# Designing a nanobody against a YbjN domain-containing protein

The target, a YbjN domain-containing protein from Pseudomonadota: MNFHKGTGMLAQKYKYNPLDDVECMFANQTHTTERRNSNEIVVEVSGKWDNMLLFFAWEENMNCLHISCLLNLEPANVNLPSIFELLALLNEDLWVGYFSYWEEMKMPVFKHSLFIDPDEFNFSGKLQQVINIALTECERAYPIFHAVLKQNIAPRKALLPLTIM

The starting nanobody, numbered sequentially along its chain: QVQLVESGGGLVQAGGSLRLSCAASESISSLLFMGWFRQAPGPEREFVATILIFSGRTYYRNSVKGRFTISRDNAKNTVYLQMNNMKPEDTAVYYCAAIRSPTSNPRRRFDYWGQGTQVTVSS

Computed backbone of the complex, before any changes:
């Protein structure tokens, strides 16, 4: 079915929604996925350390896809200045996105926002790369956050390379 | 938009049990997290427990682990907090809270709050 401008009908009636691509990417049975509405998808992904919650929010008015990945750490009482120091140090090493701390839930979150050009070819390839980066960085950061949040280890010590263990 | 109504608060003896309920005005499946916060005189409002509505995974403040259990009933659009082995330090106003999306909320504040229900633990 293509639109009336000589290349097809109905194309003008179907707005591109990047969450349709996200839904397809997670269609396999290894993840628990829920399309919550036209603008939101949540995926629970099994990780090396624990489950992670991958959340997608489509902000149609801004053509902006918000991606976040919540680290499934149980909340603990912790020194907030140490957490903020860890965030500053950890984020220097990221290529894309950033870690933040959800103070109310006491939960680390990786965040990235991606502006969508409706005419862009191969957007799903770019989206897959960002998702892979988010999951990879969360897997790397989980033990570091655990050390600071649960074990009260100083951020600079928690960031020491694992190769000197 | 989403209204949350707490019930089940009251007075309980130390070591006793109490169950709080939070009824939502619409399907809780539209929410990401739903849970409980509490506020005693003086200190800030503190996290108690939340449940990820989508999967049922639960999160607890360390001081209540093993004593408190959060659960949901999607059919009744209700979340419960079962509080066992209660201690005087559990005395607070308990608030039901919910959030739809942590990504679109830059401060990650919970979007919806109930009126609160008083819980008092006597020694």
């Amino acid at each position: 079915m293509n639109f009336h401008k000589g290349t097809g009908m109905l194309a003008q009636k179907y707005k591109y929604n990047p969450l349709d691509d996200v839904e397809c990417m997670f269609a396999n049975q290894t993840h628990t996925t829920e399309r919550r509405n036209s603008n939101e998808i949540v995926v629970e992904v099994s990780g090396k350390w624990d489950n992670m919650l991958l959340f997608f929010a489509w902000e149609e008015n801004m053509n902006c896809l918000h991606i976040s990945c919540l680290l499934n750490l149980e909340p603990a009482n912790v020194n907030l200045p140490s957490i903020f120091e860890l965030l500053a140090l950890l984020n220097e090493d990221l290529w894309v996105g950033y870690f933040s701390y959800w103070e109310e839930m006491k939960m680390p979150v990786f965040k990235h926002s991606l502006f969508i050009d409706p005419d862009e070819f191969n957007f799903s390839g770019k989206l897959q790369q960002v998702i892979n980066i988010a999951l990879t960085e969360c897997e790397r950061a989980y033990p570091i956050f655990h050390a600071v949040l649960k074990q009260n280890i100083a951020p600079r010590k928690a960031l020491l390379p694992l190769t000197i263990m | 938009q989403v209204q949350l109504v707490e019930s089940g608060g009251g007075l309980v003896q130390a070591g006793g049990s109490l169950r709080l309920s939070c009824a939502a005005s619409e399907s809780i499946s539209s929410l990401l997290f739903m849970g409980w916060f509490r506020q005693a005189p003086g200190p800030e409002r503190e996290f108690v427990a939340t449940i990820l509505i989508f999967s049922g995974r639960t999160y607890y403040r360390n001081s209540v682990k093993g004593r408190f259990t959060i659960s949901r009933d999607n059919a009744k659009n209700t979340v419960y907090l079962q509080m066992n082995n209660m201690k005087p330090e559990d005395t607070a106003v308990y608030y039901c809270a919910a959030i739809r999306s942590p990504t679109s909320n830059p401060r990650r504040r919970f979007d919806y709050w109930g009126q609160g229900t008083q819980v008092t633990v006597s020694s």

All structures and effects described here come from a structural model, so they are plausible predictions that no experiment has checked.

## The binding loops and the target's Phe55, Trp102 and Arg36

Round 1. What happens when the nanobody's CDR3 takes Ser101 to Asp, Thr103 to Ser and Phe110 to Asp?

Prediction: The design ranks lower than the start. Phe110 lay against the target's Trp102, Glu104 and Met105, whereas Asp makes no lasting contact. Ser103 gives up the target's Phe55, Ala57 and His66, and Asp101 brings negative charge near the target's Glu40. Lost packing and repulsion may both contribute. Swaps carry forward only when a round ranks higher, so the start remains the best design so far.

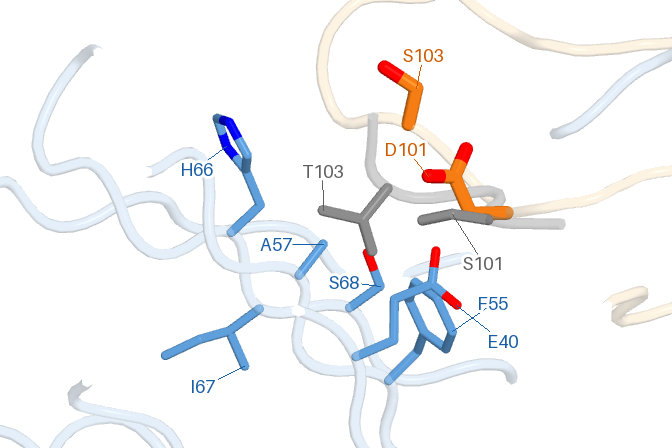
Thr103 to Ser and Ser101 to Asp near the target's Glu40, Phe55, Ala57 and His66, with old side chains gray, new ones orange and target residues blue. Dashes in these pictures mark polar contacts in a single prediction; the text counts only contacts that most of the models share.

Round 2. How does the nanobody fare with Ser29 to Leu and Phe33 to Val in CDR1, plus Pro102 to Val in CDR3?

Prediction: It ranks far lower, and the model cannot place it reliably on the target. Phe33 had covered the target's Leu53, Leu70, Trp102 and Met105, a greasy patch that Val may be too short to span. Pro102 also touched the target's Phe55 and Trp102, while Ser29 only grazed its Arg36.

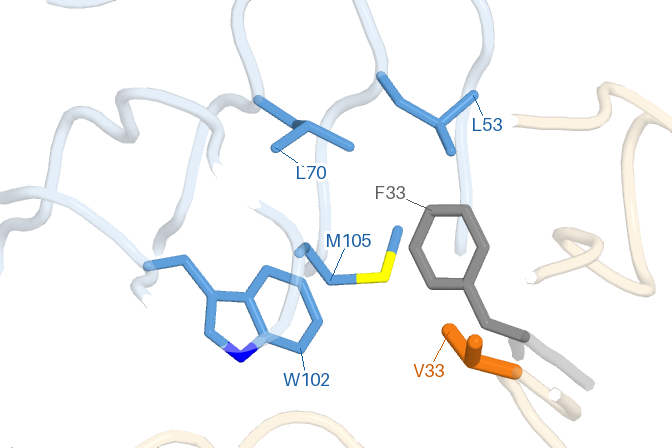
Phe33 to Val beside the target's Leu53, Leu70, Trp102 and Met105.

Round 3. What if Phe33 to Val comes instead with Leu32 to Met in CDR1 and Phe110 to Trp in CDR3?

Prediction: A much weaker binder is expected, again with no dependable binding position. Leu32 had rested on the target's Val42 and Phe55, so all three swaps disturb hydrophobic contacts. Val33 is common to this round and the previous one, which makes it a suspect without isolating it.

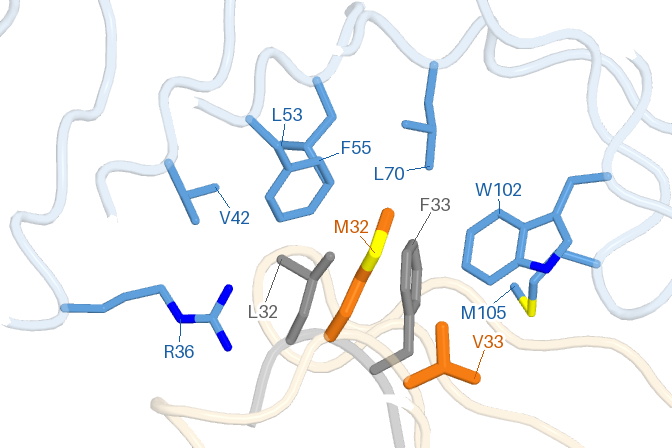
Leu32 to Met and Phe33 to Val near the target's Val42, Leu53, Phe55 and Trp102.

Round 4. What does Ser30 to Pro do alone in CDR1?

Prediction: The ranking is about the same, and the swap is not kept. Both residues hydrogen-bond to the target's Arg36 through the nanobody's backbone, which probably explains why the serine side chain is dispensable.

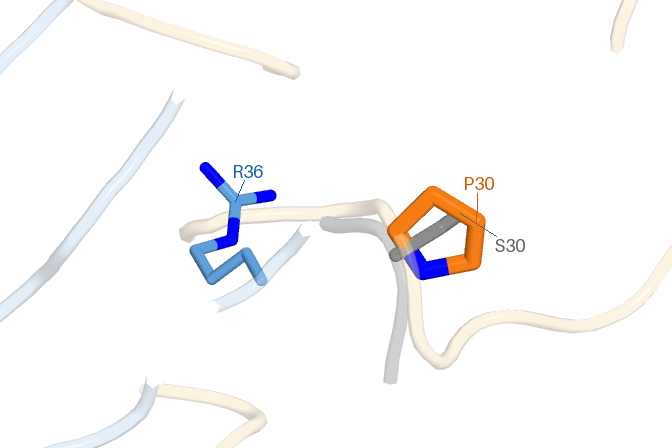
Ser30 to Pro next to the target's Arg36.

Round 5. Where do Tyr59 to Leu in CDR2, with Ser101 to Val and Thr103 to Gly in CDR3, leave the design?

Prediction: It ranks far lower, and its placement becomes uncertain. Tyr59 had hydrogen-bonded to the target's Asn72 and leaned on its Met107, while Ser101 and Thr103 both met its Phe55. Leu has less reach than Tyr, and Gly has no side chain, so the two loops may lose support together.

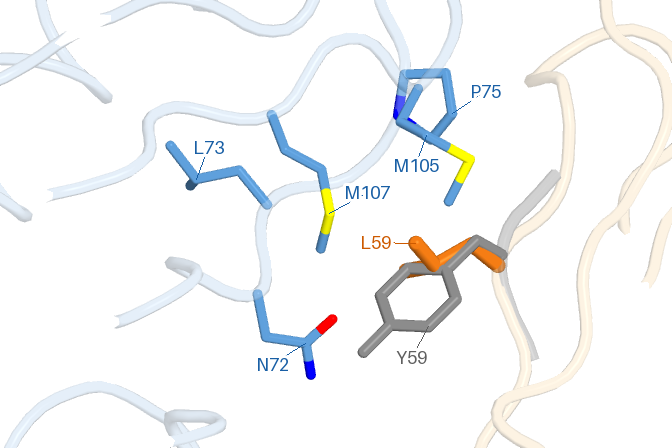
Tyr59 to Leu near the target's Asn72, Met105 and Met107.

Round 6. What follows from Leu31 to Phe in CDR1, with Thr103 to Val and Arg109 to Lys in CDR3?

Prediction: This ranks higher and becomes the best design so far, with all three swaps kept. Val103 is shaped like Thr but wholly nonpolar, which may suit the target's Phe55; it still touches that residue and His66, though no longer Ala57. Phe31 keeps the backbone bond to the target's Arg36, and Lys109, like Arg, only skims its Glu104. The contacts offer no clear reason for the gain.

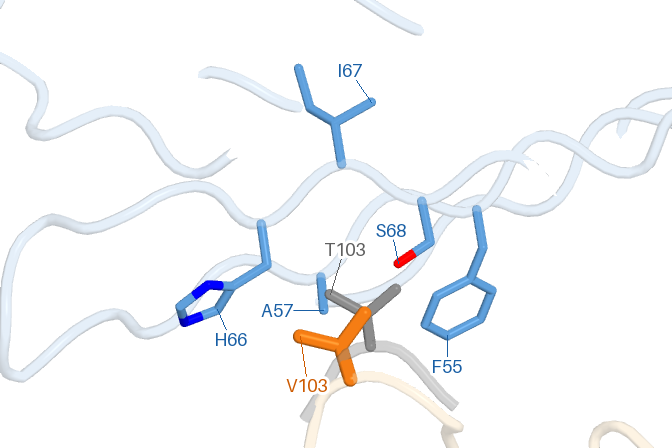
Thr103 to Val beside the target's Phe55, Ala57 and His66.

## CDR2 and the target's strands

Round 7. How does Leu52 to Phe in CDR2 compare with the best design so far?

Prediction: It is expected to be a weaker binder. Leu touched the target's Leu53, and Phe reaches Val42 and Phe55 as well. However, the nanobody's Leu32 and Phe54 both lose the target's Val42, and Phe54 also loses Leu53. The larger ring seems to displace its neighbours, so extra contacts at one position need not improve the whole.

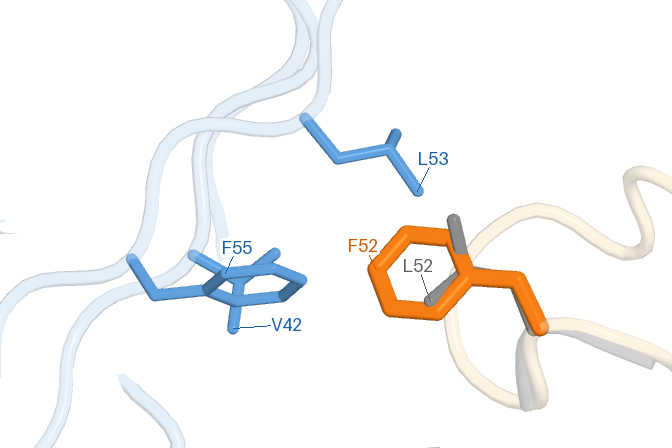
Leu52 to Phe among the target's Val42, Leu53 and Phe55.

Round 8. What about Leu52 to Lys and Tyr59 to Ala in CDR2, with Ile99 to Val in CDR3?

Prediction: The design ranks far lower, and no convincing arrangement with the target emerges. Lys puts a charge where Leu met the target's nonpolar Leu53. Ala removes the ring that lay against the target's Asn72 and Met107, and Val shortens a side chain that touched its Trp102. Any of these could be costly.

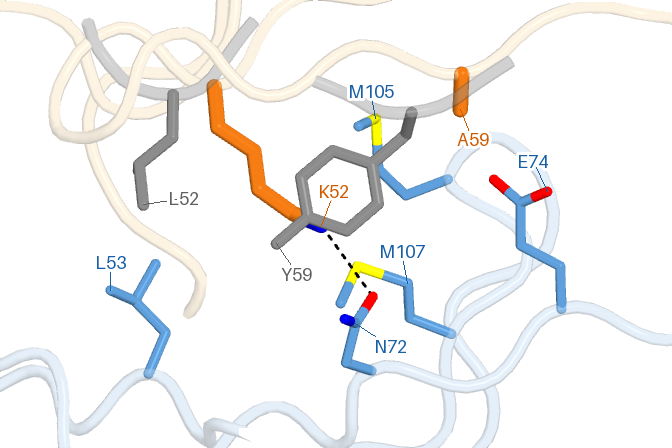
Leu52 to Lys and Tyr59 to Ala near the target's Leu53, Asn72 and Met107.

Round 9. What is the effect of Phe54 to Asn and Arg57 to Lys in CDR2, with Phe110 to Leu in CDR3?

Prediction: Much weaker binding is expected, and the model cannot settle how the proteins meet. Phe54 had spread across the target's Thr32, Glu34, Val42 and Leu53, a surface that small, polar Asn is unlikely to cover. Lys keeps the charge of Arg57 but may not reproduce its salt bridge to the target's Glu44. The ring of Phe110 also leaves the target's Trp102 and Met105.

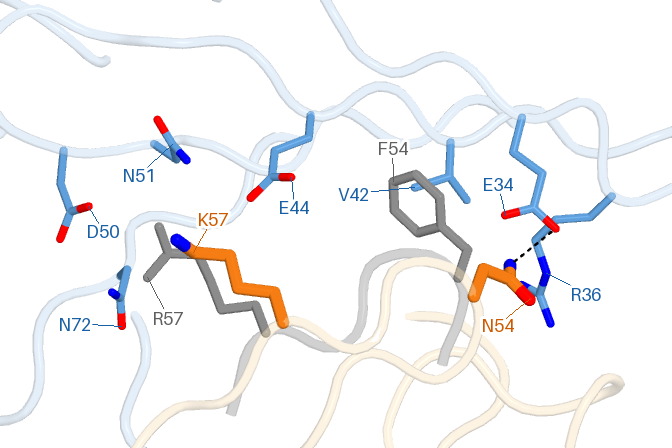
Phe54 to Asn and Arg57 to Lys near the target's Glu34, Val42, Glu44 and Asn51.

## CDR3 and its neighbouring loops

Round 10. What does Arg108 to Trp do alone in CDR3?

Prediction: The design ranks far higher, and Trp108 joins the best design so far. Arg had hydrogen-bonded to the target's Ser100 and the backbone of its Tyr101, but also held a positive charge near its Lys111. Trp nestles against the target's Phe55, Ser68, Leu70 and Trp102, hydrogen-bonds to Ser68, and preserves the backbone bond to Trp102. The nanobody's Pro106 also gains a backbone bond to the target's Lys111. Filling a largely hydrophobic site while removing a repulsion probably outweighs the lost bonds.

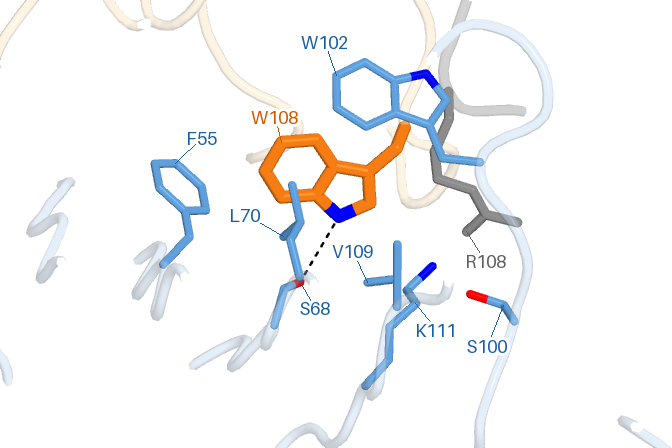
Arg108 to Trp among the target's Phe55, Ser68, Leu70, Trp102 and Lys111.

Round 11. How do Ser30 to Trp and Leu32 to Trp in CDR1, with Ile99 to Leu in CDR3, turn out?

Prediction: They rank lower. Trp32 trades contact with the target's Arg36 for packing and a hydrogen bond at Glu40, and Leu99 still meets the target's Trp102. But position 30 loses its backbone bond to Arg36, which Ser29 picks up, and the nanobody's Ser55 loses its bond to the target's Glu44. The bulky rings may shift the loops.

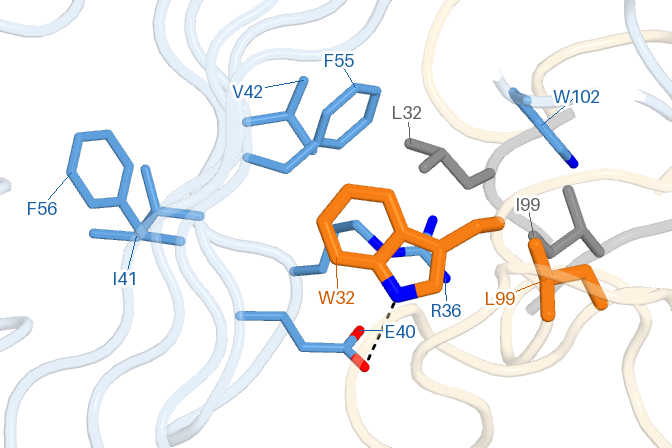
Leu32 to Trp and Ile99 to Leu near the target's Glu40, Val42, Phe55 and Trp102.

Round 12. What results from Ser55 to Asn in CDR2, with Arg100 to Glu and Trp108 to Gly in CDR3?

Prediction: A weaker binder is expected. Asn55 keeps the hydrogen bond to the target's Glu44, and Glu100 forms a backbone bond to its Arg36, which Arg100 only brushed. Gly108 retains just the backbone bond to the target's Trp102. Emptying the site that Trp filled is the likeliest cost.

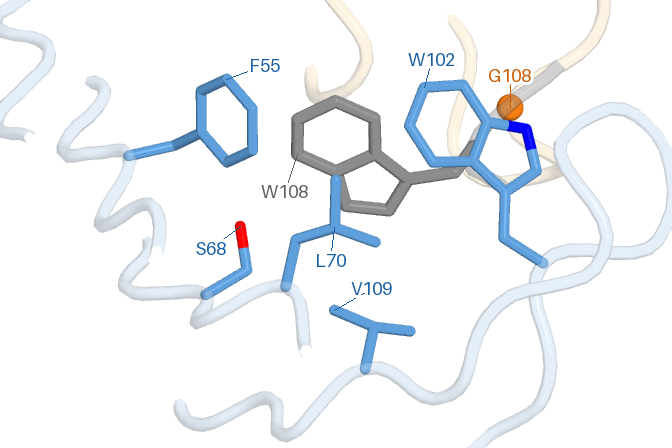
Trp108 to Gly beside the target's Phe55, Ser68, Leu70 and Trp102.

Round 13. What happens with Phe54 to Leu and Arg57 to Leu in CDR2, plus Trp108 to Leu in CDR3?

Prediction: This combination ranks far lower. Leu108 still meets the target's Trp102 but misses Phe55, Ser68 and Leu70. Leu54 stays on the target's Glu34 and reaches Arg36, while giving up Thr32, Val42 and Glu44. Leu57 cannot form the salt bridge to Glu44. Hydrophobicity alone appears to be a poor substitute for ring shape and charge.

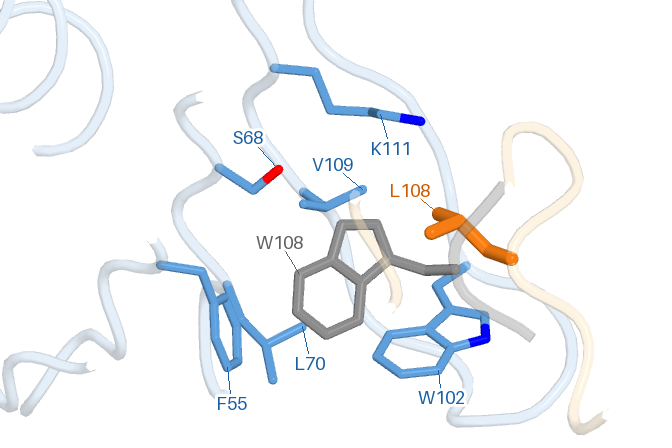
Trp108 to Leu near the target's Phe55, Ser68, Leu70 and Trp102.

Round 14. Does Pro102 to Leu in CDR3 matter alone?

Prediction: The design ranks about level, so Pro stays. Leu keeps contact with the target's Phe55 and adds a backbone bond to its Glu40; unlike Pro, it has a backbone NH to donate. Meanwhile the nanobody's Phe33 moves from the target's Leu53 and Leu70 toward Phe55, and gains and losses may cancel.

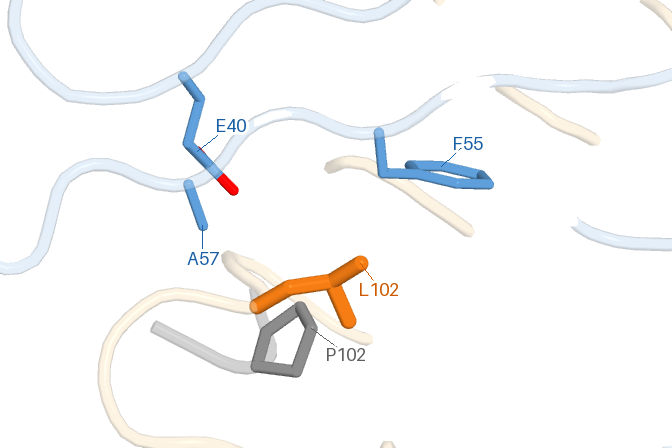
Pro102 to Leu beside the target's Glu40, Phe55 and Ala57.

## CDR2, CDR3 and the target's polar residues

Round 15. How does the design respond to Ser30 to Asp and Phe31 to Asn in CDR1, with Arg57 to Phe in CDR2?

Prediction: It is expected to be a far weaker binder. Both CDR1 positions keep their backbone bonds to the target's Arg36. Phe57 touches the target's Glu44 and Leu53 but cannot form a salt bridge, and the nanobody's Ser55 also loses its bond to Glu44. Leaving that acid without these partners is a plausible cause.

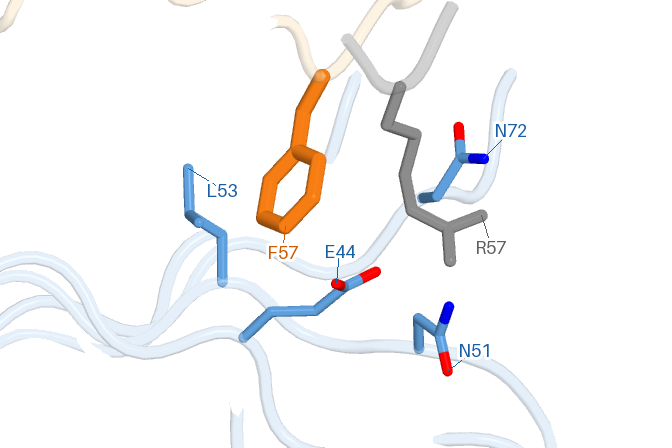
Arg57 to Phe near the target's Glu44, Asn51 and Leu53.

Round 16. What comes of Ser55 to Thr and Tyr59 to Phe in CDR2, with Pro102 to Leu in CDR3?

Prediction: The design ranks higher, and all three swaps enter the best design so far. Without the hydroxyl, Phe59 leaves the target's polar Asn72 and reaches Leu53 and Leu70, while keeping Met105 and Met107. Thr55 exchanges the bond to the target's Glu44 for contact with Glu34, and Leu102 again bonds to its Glu40. Leu102 made little difference alone, so the gain probably comes from CDR2 or from the combination.

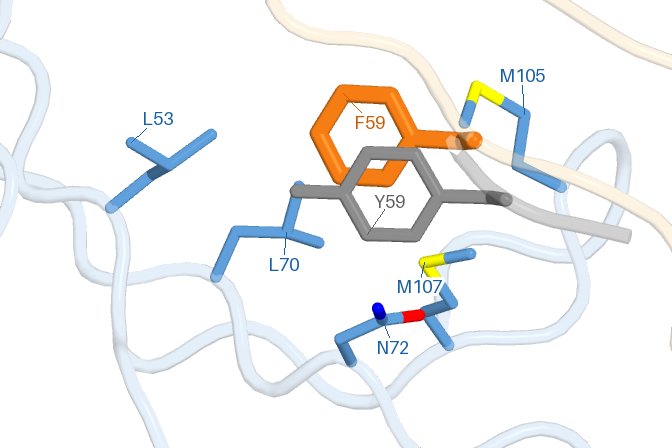
Tyr59 to Phe among the target's Leu53, Leu70, Asn72, Met105 and Met107.

Round 17. Where do Phe59 to Tyr in CDR2, with Ser104 to Arg and Trp108 to Phe in CDR3, place the design?

Prediction: It ranks lower. Tyr59 keeps the hydrophobic contacts and regains the target's Asn72, so its contacts show no obvious penalty. Arg104 touches the target's Glu59 but lacks the hydrogen bond that Ser made. Phe108 holds the target's Ser68, Trp102, Val109 and Lys111 yet loses Phe55, suggesting that the smaller ring fills the site less well.

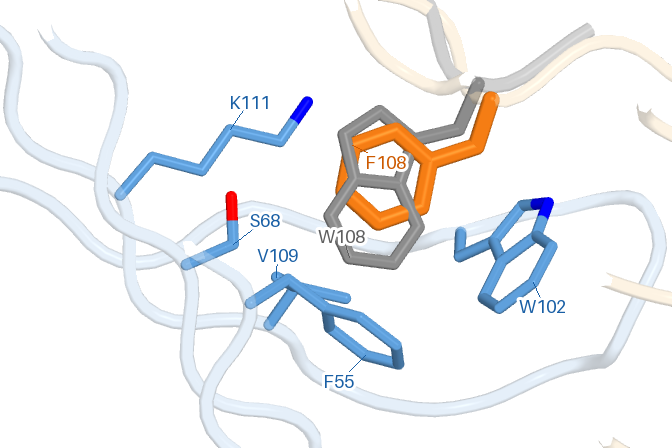
Trp108 to Phe beside the target's Phe55, Ser68, Trp102, Val109 and Lys111.

Round 18. What do Leu32 to Asn in CDR1, with Ser101 to Arg and Phe110 to Leu in CDR3, bring?

Prediction: Weaker binding is expected. Arg101 turns a hydrogen bond with the target's Glu40 into a salt bridge. However, Asn32 hardly reaches the target's Arg36, where Leu rested, and Leu110 keeps its Glu104 but loses Trp102 and Met105. The new charge pair apparently does not repay the lost packing.

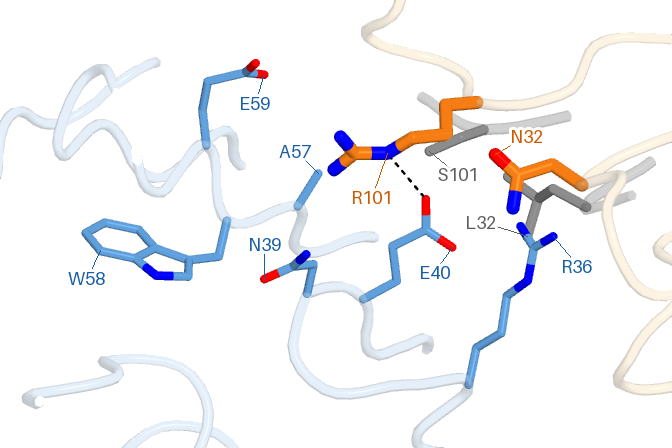
Ser101 to Arg and Leu32 to Asn near the target's Arg36, Asn39 and Glu40.

## The whole interface

The overall best is the design from round 16, which ranks far higher than the start and has a confidently predicted interface. It carries Leu31 to Phe, Ser55 to Thr, Tyr59 to Phe, Pro102 to Leu, Thr103 to Val, Arg108 to Trp and Arg109 to Lys.

Its sequence: QVQLVESGGGLVQAGGSLRLSCAASESISSFLFMGWFRQAPGPEREFVATILIFTGRTFYRNSVKGRFTISRDNAKNTVYLQMNNMKPEDTAVYYCAAIRSLVSNPRWKFDYWGQGTQVTVSS

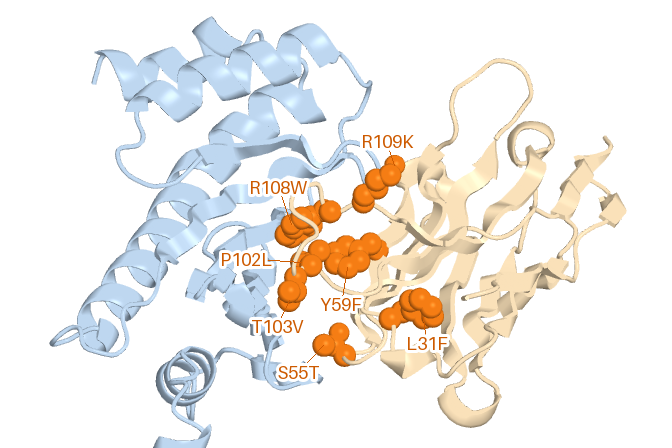
The final complex, with the target pale blue, the nanobody pale orange and side chains that differ from the start as orange spheres.

The predictions favor aromatic cover for the target's hydrophobic face. The clearest case is Trp at nanobody position 108, against the target's Phe55, Ser68, Trp102 and Val109. Around it, the nanobody's Phe33 meets Phe55 and Trp102, its Phe110 meets Trp102 and Met105, its Phe59 meets Leu53, Leu70, Met105 and Met107, and its Phe54 spans Glu34 to Arg36 and Val42. Medium nonpolar side chains fit between the rings: Leu32, Leu52, Ile99 and Val103.

At the edges, the predictions favor partners for the target's acids: the nanobody's Arg57 for Glu44, and its small, polar Ser101 and Ser104 for Glu40 and Glu59. The target's Arg36 is held largely through the nanobody's backbone, and position 30 tolerates Pro.

They disfavor smaller side chains in place of the rings at nanobody positions 33, 54, 59, 108 and 110, replacement of Arg57, extra bulk at 52, and like charges near the target's Glu40 or Lys111. Only the benefit of Trp108 and the cost of Phe52 appear in single swaps; the other preferences are inferred from contacts and combined swaps.